A glutamate on a loop near the target's N-terminus stands out in this site: the starting nanobody meets it with a salt bridge and with packing side chains. The target is a DUF3515 domain-containing protein from Intrasporangiaceae, or possibly one domain of it. Nothing here has been measured; all structures and binding outcomes are predictions.

Target: MLSACTHAPEVALAPQASAPVCASAAWPASVSGNTRAATQPEDPSVAAWGDPAIIARCGMDPLAPTTQDCVTVDGVDWVVRPLSDGSAATTYGRDPAIEVLAPGTYGAVPLLLPAFTAVARSLPANGRHCS

Starting nanobody: QVQLVESGGGLVQAGDSLRLACAASGITDNNYVMGWFRQAPGKEREYIARILWGGGTAYYADSVKGRYTISRDNAKNTAYLQMNSLKPEDTANYYCAAKHTFVRGSTVKAYAYWGQGTQVTVSS

Structure prediction before any mutation:
């Protein structure tokens, strides 16, 4: 019995998922040693790796200024936030933004962010930076 | 931390409708799946329906398809289960549950967060 569709992570498309820059997102082939996995739905703006899945979405609305942790990785600013069983990082200063969601089993999410630098740099900058 | 509280249970007659609510707190983004499960006396907890918190796509178990509707109100951080055409075999304790989208599957084991349940009793 094949069950790939019922086992794929179910993800919502981001508000700007259809933006041209997200339609051509060059997602990495692997993240932290994990290969690409299918998502439901399949869409160029969304990618997943591993099980449990690391999930990336292109097309998030830009973040407003925040007191949450902001880090710079390869010249790309990200706001990192803890979740109860993982963490998330969203590019800061880009419109549209990318969000990376990582289960806690993969360690600290900033360690995963270098894999996303190429996609993140393709996003238009809006002039805001980590301070 | 995610906390879930169900409400809306009660005693109804066969053929009636009932709407359950699940008030959630601690949900900090749209990367969650909210689910409803039920457990009849002496039986294992059974998956009923789930909804993506971001976007609102809903899925249903075959046993309730066509009779139940799951929905959400993100402004109130609340999921709903509308149950129509209730039958005595729908009698159970109904549980709201939540998981992150990175967790695969629709079984009880996939859900990390649970409410305490609300009883629905359908008399013939």
């Amino acid at each position: 019995m094949l069950s790939a569709c019922t086992h794929a992570p179910e993800v919502a498309l981001a508000p700007q998922a259809s933006a041209p820059v997200c339609a051509s997102a060059a997602w990495p082939a692997s993240v932290s040693g994990n290969t690409r996995a299918a998502t439901q739905p399949e869409d160029p703006s969304v990618a997943a790796w591993g099980d449990p899945a690391i999930i990336a979405r292109c097309g998030m609305d830009p973040l407003a200024p925040t007191t949450q942790d902001c880090v710079t990785v390869d010249g790309v600013d990200w706001v990192v936030r803890p979740l109860s069983d993982g963490s998330a990082a969203t590019t800061y200063g880009r419109d549209p933004a990318i969000e990376v969601l990582a289960p806690g089993t993969y360690g600290a999410v900033p360690l995963l962010l270098p894999a996303f630098t190429a996609v993140a740099r393709s996003l238009p900058a809006n002039g805001r930076h980590c301070s | 931390q995610v906390q879930l509280v169900e409400s809306g249970g009660g005693l109804v007659q066969a053929g009636d409708s009932l709407r359950l609510a699940c008030a959630a707190s601690g949900i900090t983004d749209n990367n969650y799946v909210m689910g409803w499960f039920r457990q009849a006396p002496g039986k294992e907890r059974e998956y009923i329906a789930r909804i993506l918190w971001g976007g609102g796509t809903a899925y249903y178990a075959d046993s309730v398809k066509g009779r139940y509707t799951i929905s959400r109100d993100n402004a109130k951080n609340t999921a709903y289960l509308q149950m129509n055409s209730l039958k005595p075999e729908d009698t159970a304790n109904y549980y709201c549950a939540a998981k992150h989208t990175f967790v695969r599957g629709s079984t009880v084991k996939a859900y990390a967060y649970w409410g305490q349940g609300t009883q629905v009793t359908v008399s013939s």

Numbering is sequential along each chain and follows no antibody scheme. Residues belong to the nanobody unless marked as the target's, like that glutamate, target Glu10. Each mutant is made from and compared with the incumbent, the best design so far.

Q: What do Arg50→Lys in CDR2 and Tyr113→Val in CDR3 do?

A: Computed binding goes down, and no reliable pose emerges. Arg50 has a salt bridge to target Glu10, and Tyr113 hydrogen-bonds to target Ser84. Lysine keeps the charge with less reach, while valine lacks the hydroxyl; either could matter.

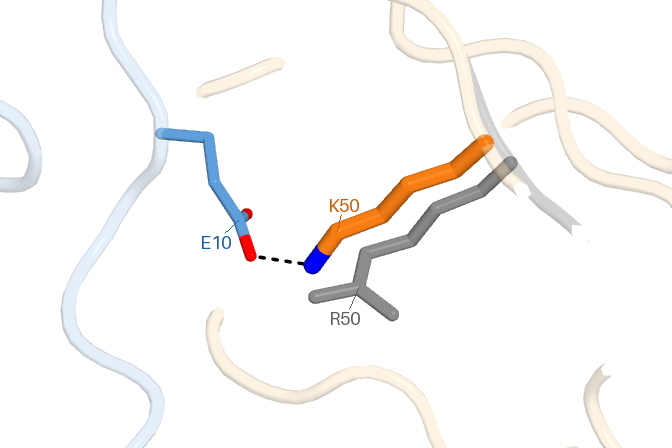
Arg50→Lys beside target Glu10, with the old side chain gray, the new one orange and target residues blue. Only one of the repeated predictions is pictured each time, with dashes for its possible hydrogen bonds; the text follows the consensus of the predictions, so the two can differ.

Q: How do Tyr59→Lys in CDR2 and Thr101→Arg in CDR3 fare?

A: The mutant scores below the incumbent, with an uncertain pose. Tyr59 rests against target Glu10, and Thr101 grazes target Pro9, Glu10, Ile55 and Leu101. Positive charges might seem suited to a glutamate, but arginine may be too bulky here.

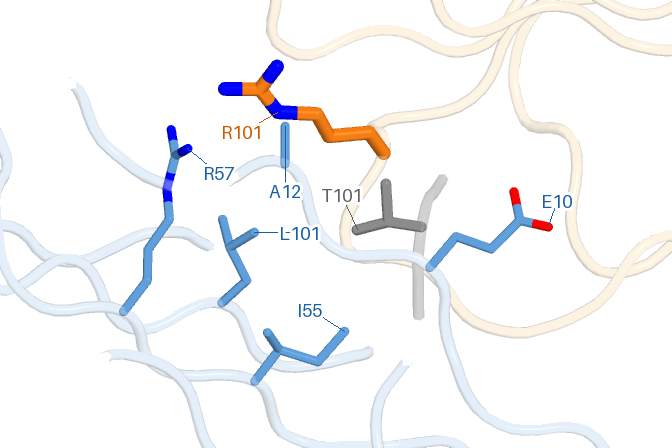
Thr101→Arg with target Glu10, Ala12, Ile55, Arg57 and Leu101.

Q: What about Arg104→Lys with Tyr113→Leu, both in CDR3?

A: The modelled interaction gets weaker, and the nanobody cannot be placed reliably. Arg104 pairs with target Asp51 and hydrogen-bonds to the backbone of target His7 and Gly50. Lysine can keep the charge pairing, so losing Tyr113's bond to target Ser84 is a plausible, unproven cause.

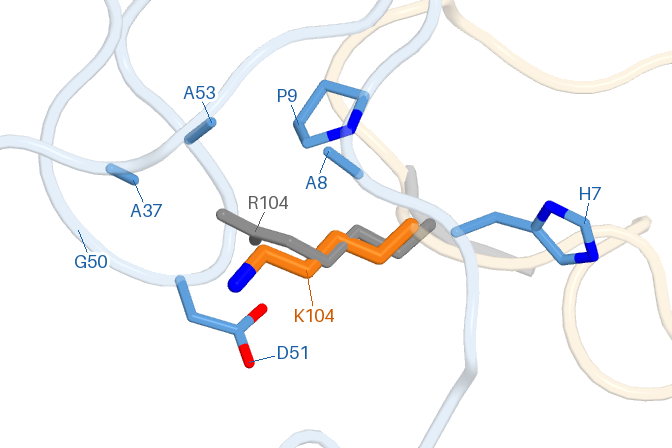
Arg104→Lys near target His7, Pro9, Gly50 and Asp51.

Q: What follows from Asn30→Glu in CDR1?

A: Computed binding goes up. Asn30 has no lasting contact, whereas the longer, negative glutamate forms a salt bridge with target Arg57. That probably explains the gain, which comes although Tyr113 stops packing on target Ser84. Glu30 is carried forward.

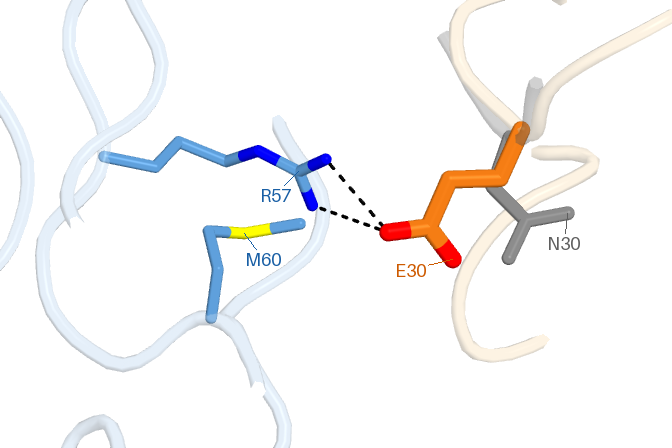
Asn30→Glu with target Arg57 and Met60.

Q: How does the model treat Asp29→Ala in CDR1 with Phe102→Val in CDR3?

A: It finds the mutant far less likely to bind and gives no dependable pose. Alanine cannot replace Asp29's salt bridge to target Arg81. Valine offers much less surface than Phe102, which lies against target Asp85, Leu101, Ala102 and Pro103. The two costs cannot be separated.

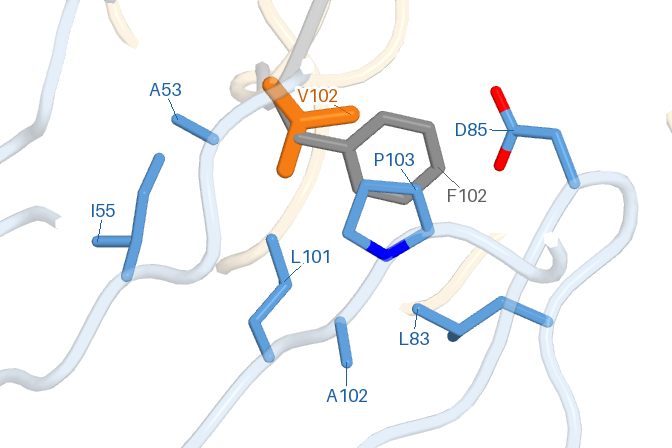
Phe102→Val among target Ile55, Asp85, Leu101, Ala102 and Pro103.

Q: What happens with Leu52→Ile and Gly55→Asp in CDR2?

A: This mutant scores above the incumbent. Ile52 keeps leucine's packing on target Glu10 and adds target Ala12. Asp55 also settles against that alanine, which glycine only brushes. Better coverage of the loop may be the reason, and both substitutions stay.

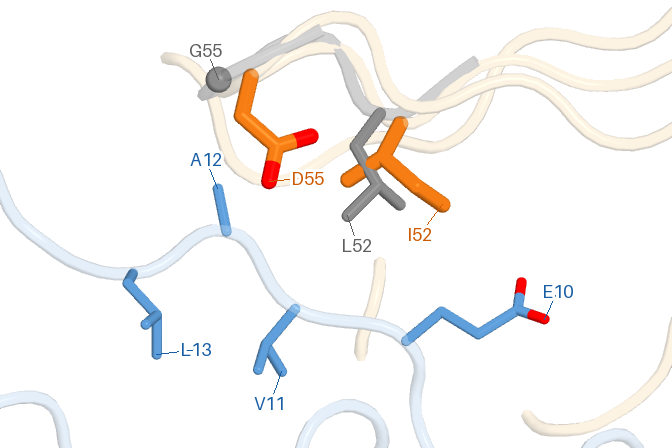
Leu52→Ile and Gly55→Asp along target Glu10, Val11, Ala12 and Leu13.

Q: Where do Asp55→Glu in CDR2 and His100→Lys in CDR3 lead?

A: The modelled interaction gets much weaker, leaving the pose unresolved. In the incumbent, Asp55 leans on target Ala12, while His100 packs against target Asp85 and hydrogen-bonds to its backbone. Lysine could complement that aspartate's charge, but it lacks histidine's ring.

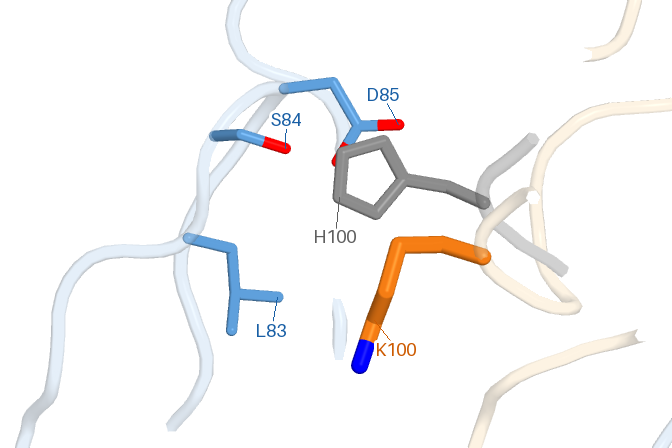
His100→Lys with target Leu83, Ser84 and Asp85.

Q: And Asp55→Glu alone?

A: Computed binding goes down sharply, again without a trustworthy pose. This substitution is therefore enough for a large loss, leaving Lys100 unjudged. The charge is unchanged, so the extra methylene may fit poorly beside target Ala12.

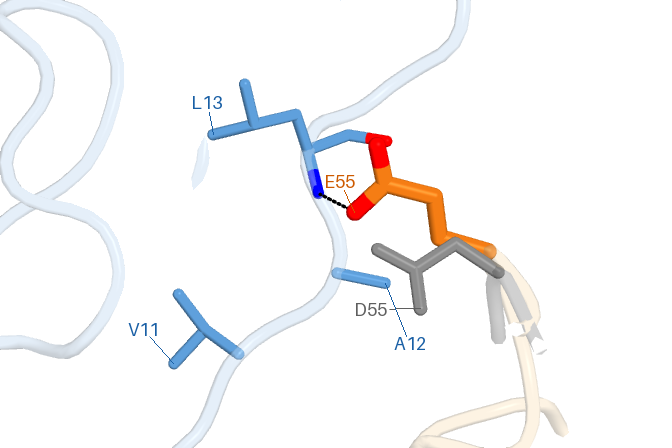
Asp55→Glu beside target Val11, Ala12 and Leu13.

Q: What comes of Val33→Arg in CDR1 with Gly105→Ala in CDR3?

A: The mutant scores far below the incumbent and has no settled pose. Val33 only skims target Glu10, and Gly105 target Thr6, so the contacts explain little. Arginine may crowd the site, or alanine may restrict the loop.

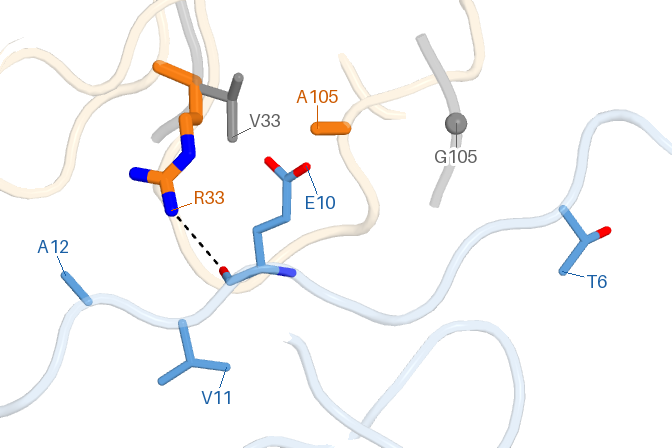
Val33→Arg and Gly105→Ala with target Thr6, Glu10, Val11 and Ala12.

Q: What is the effect of Thr101→Gly and Val103→Thr in CDR3?

A: By the model, the mutant is more likely to bind. Gly101 makes a backbone-to-backbone hydrogen bond with target Glu10, perhaps because shedding the side chain lets the chains approach. Position 103 has no persistent contact before or after.

Elsewhere, Asp29 gains packing on target Leu83 but nears the like charge of target Glu99. Glu30 reaches target Ala12 as Ile52 leaves it, and Asn31 loses hydrogen bonds to target Arg57 and Glu99. Both substitutions enter the incumbent, with neither tested alone.

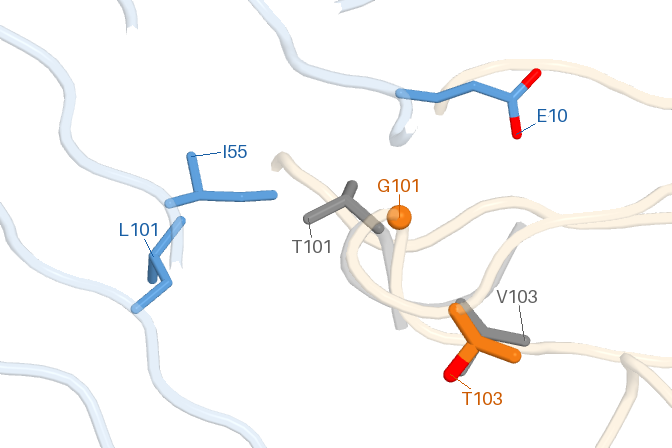
Thr101→Gly and Val103→Thr with target Glu10, Ile55 and Leu101.

Q: How does Tyr59→Gly in CDR2 combine with Arg104→Lys in CDR3?

A: Computed binding is about level, so the incumbent stays. Tyr59 by now only brushes target Glu10 and Gln40, leaving glycine little to lose. Lys104 drops the hydrogen bond to target Gly50 but keeps the salt bridge to target Asp51 and packs along target His7, Ala8 and Pro9. Asp55 also regains packing on target Ala12. Either positive side chain seems workable at 104 in this setting.

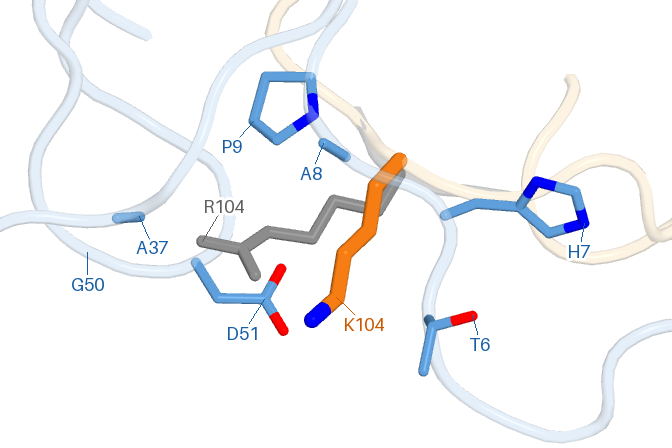
Arg104→Lys with target His7, Ala8, Pro9, Gly50 and Asp51.

Q: What results from Asp55→Glu in CDR2 with Gly101→Phe in CDR3?

A: The modelled interaction gets far weaker. Glu55 packs on target Ala12, and Phe101 on target Glu10, Val11, Ala12 and Leu101, but the backbone bond to target Glu10 disappears. CDR1 loses packing on target Leu83 and Ala12. Glu55 has already proved costly alone, so phenylalanine's share is unclear.

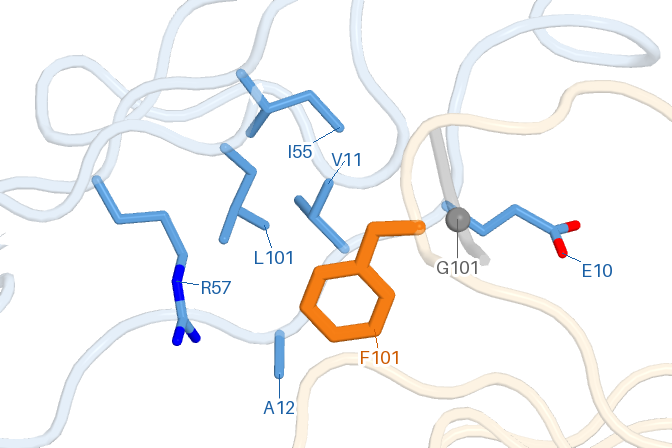
Gly101→Phe among target Glu10, Val11, Ala12, Ile55 and Leu101.

Q: What do Asp55→Asn in CDR2 and Ser106→Gln in CDR3 bring?

A: Computed binding goes up. Asn55 keeps aspartate's size without its charge, lightly touching target Val11, Ala12 and now Leu13. The longer Gln106 hydrogen-bonds to target Glu10, where serine bonds to target His7. Either the new bond or less negative charge near the glutamate could help. Both substitutions are kept.

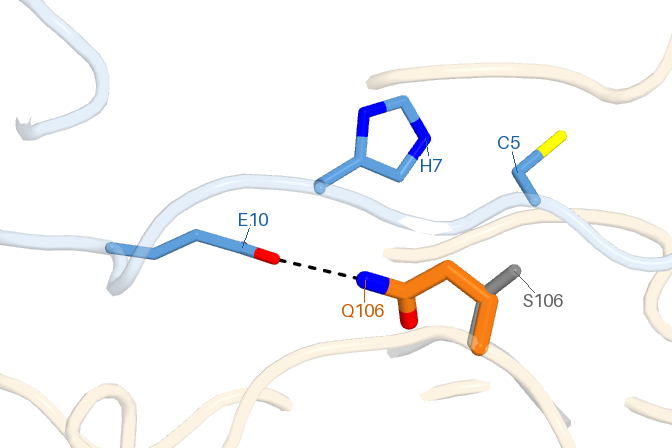
Ser106→Gln with target Cys5, His7 and Glu10.

Q: How do Asn55→Lys and Tyr59→Ala in CDR2 compare?

A: They score far below the incumbent. Lys55 finds no stable contact, Ala59 gives up the packing that Tyr59 now makes on target Gln40, and Arg50 stops packing on target Glu10. CDR2 seems to loosen its hold. Removing Tyr59 was tolerated earlier, which casts suspicion on the long lysine, though the background differs.

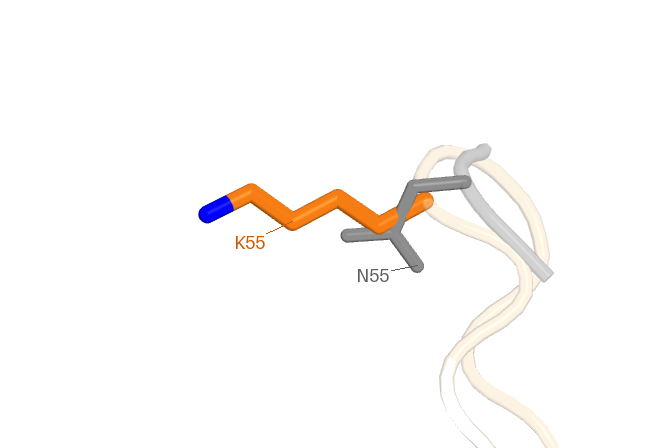
Asn55→Lys, with the old binder laid onto the new pose and no target residue close enough to draw.

Q: What about Asn55→Gly in CDR2 with Gly101→Ile in CDR3?

A: This mutant is much less likely to bind, by the model. Gly55 only grazes target Ala12. Ile101 packs on target Ile55 and Leu101 but forfeits the backbone bond to target Glu10. Thr28 loses its backbone bond to target Arg81, and Asp29 and Glu30 lose packing. Isoleucine's bulk may shift the whole fit.

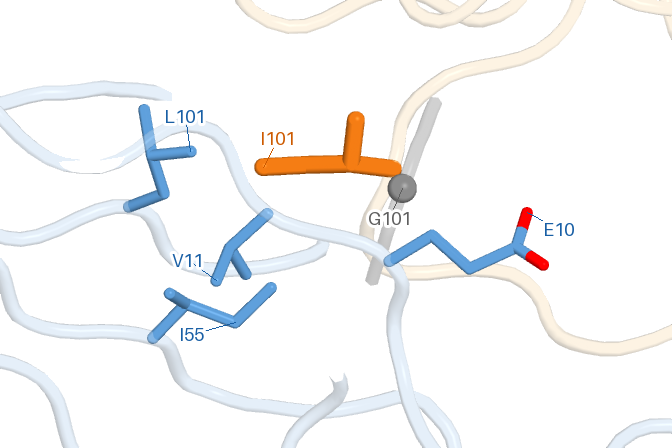
Gly101→Ile with target Glu10, Val11, Ile55 and Leu101.

Q: How do Asn31→Ile in CDR1 and Gly101→Ala in CDR3 perform?

A: Computed binding goes down steeply, and no clear pose is found. Isoleucine's side chain cannot reproduce Asn31's hydrogen bond to the backbone of target Ala12. Even alanine's methyl might disturb the close approach to target Glu10, though neither substitution is isolated.

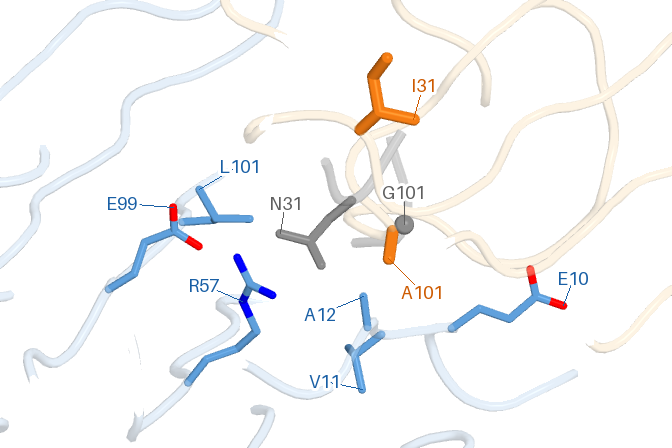
Gly101→Ala and Asn31→Ile with target Glu10, Ala12, Arg57 and Leu101.

Q: What happens with Gly26→Ser in CDR1 and Thr107→Phe in CDR3?

A: The modelled interaction gets much weaker, and the pose is uncertain. Gly26 scarcely reaches target Ser84, and Thr107 holds no regular contact, so the contacts do not explain the loss. Altered loop shape is one possibility.

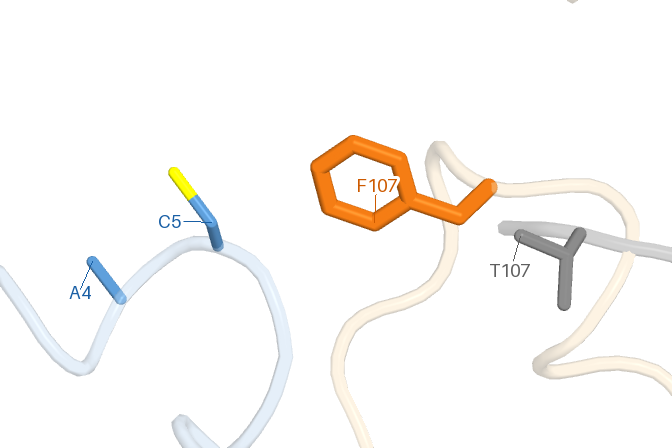
Thr107→Phe near target Ala4 and Cys5.

The best design overall carries Asn30→Glu, Leu52→Ile, Gly55→Asn, Thr101→Gly, Val103→Thr and Ser106→Gln. It scores far above the starting nanobody, and its predicted interface is confident.

Final nanobody: QVQLVESGGGLVQAGDSLRLACAASGITDENYVMGWFRQAPGKEREYIARIIWGNGTAYYADSVKGRYTISRDNAKNTAYLQMNSLKPEDTANYYCAAKHGFTRGQTVKAYAYWGQGTQVTVSS

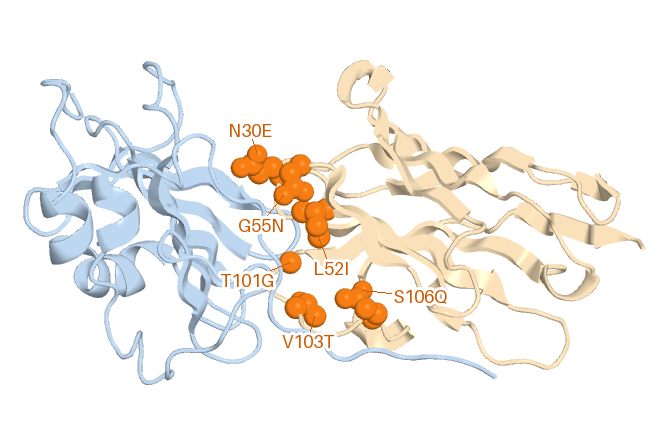
The whole final complex, with the target pale blue, the binder pale orange and side chains that differ from the start as orange spheres.

The predictions favor surrounding target Glu10 with salt bridges from Arg50 and Lys99, packing from Val33 and Ile52, and hydrogen bonds from Gln106 and the backbone of Gly101. They favor acids at 29 and 30 facing target Arg81 and Arg57, and a positive side chain at 104 facing target Asp51. The preferred design also lays the ring of Phe102 against target Ile55, Leu101, Ala102 and Pro103, and has compact, polar asparagines at 31 and 55 near target Ala12.

The predictions disfavor long side chains at 55, most clearly glutamate. Every mutant that enlarges position 101 also scores lower, though always alongside another substitution. Of these preferences, only glutamate at 30 and its avoidance at 55 rest on single substitutions; the others are inferred from pairs and modelled contacts.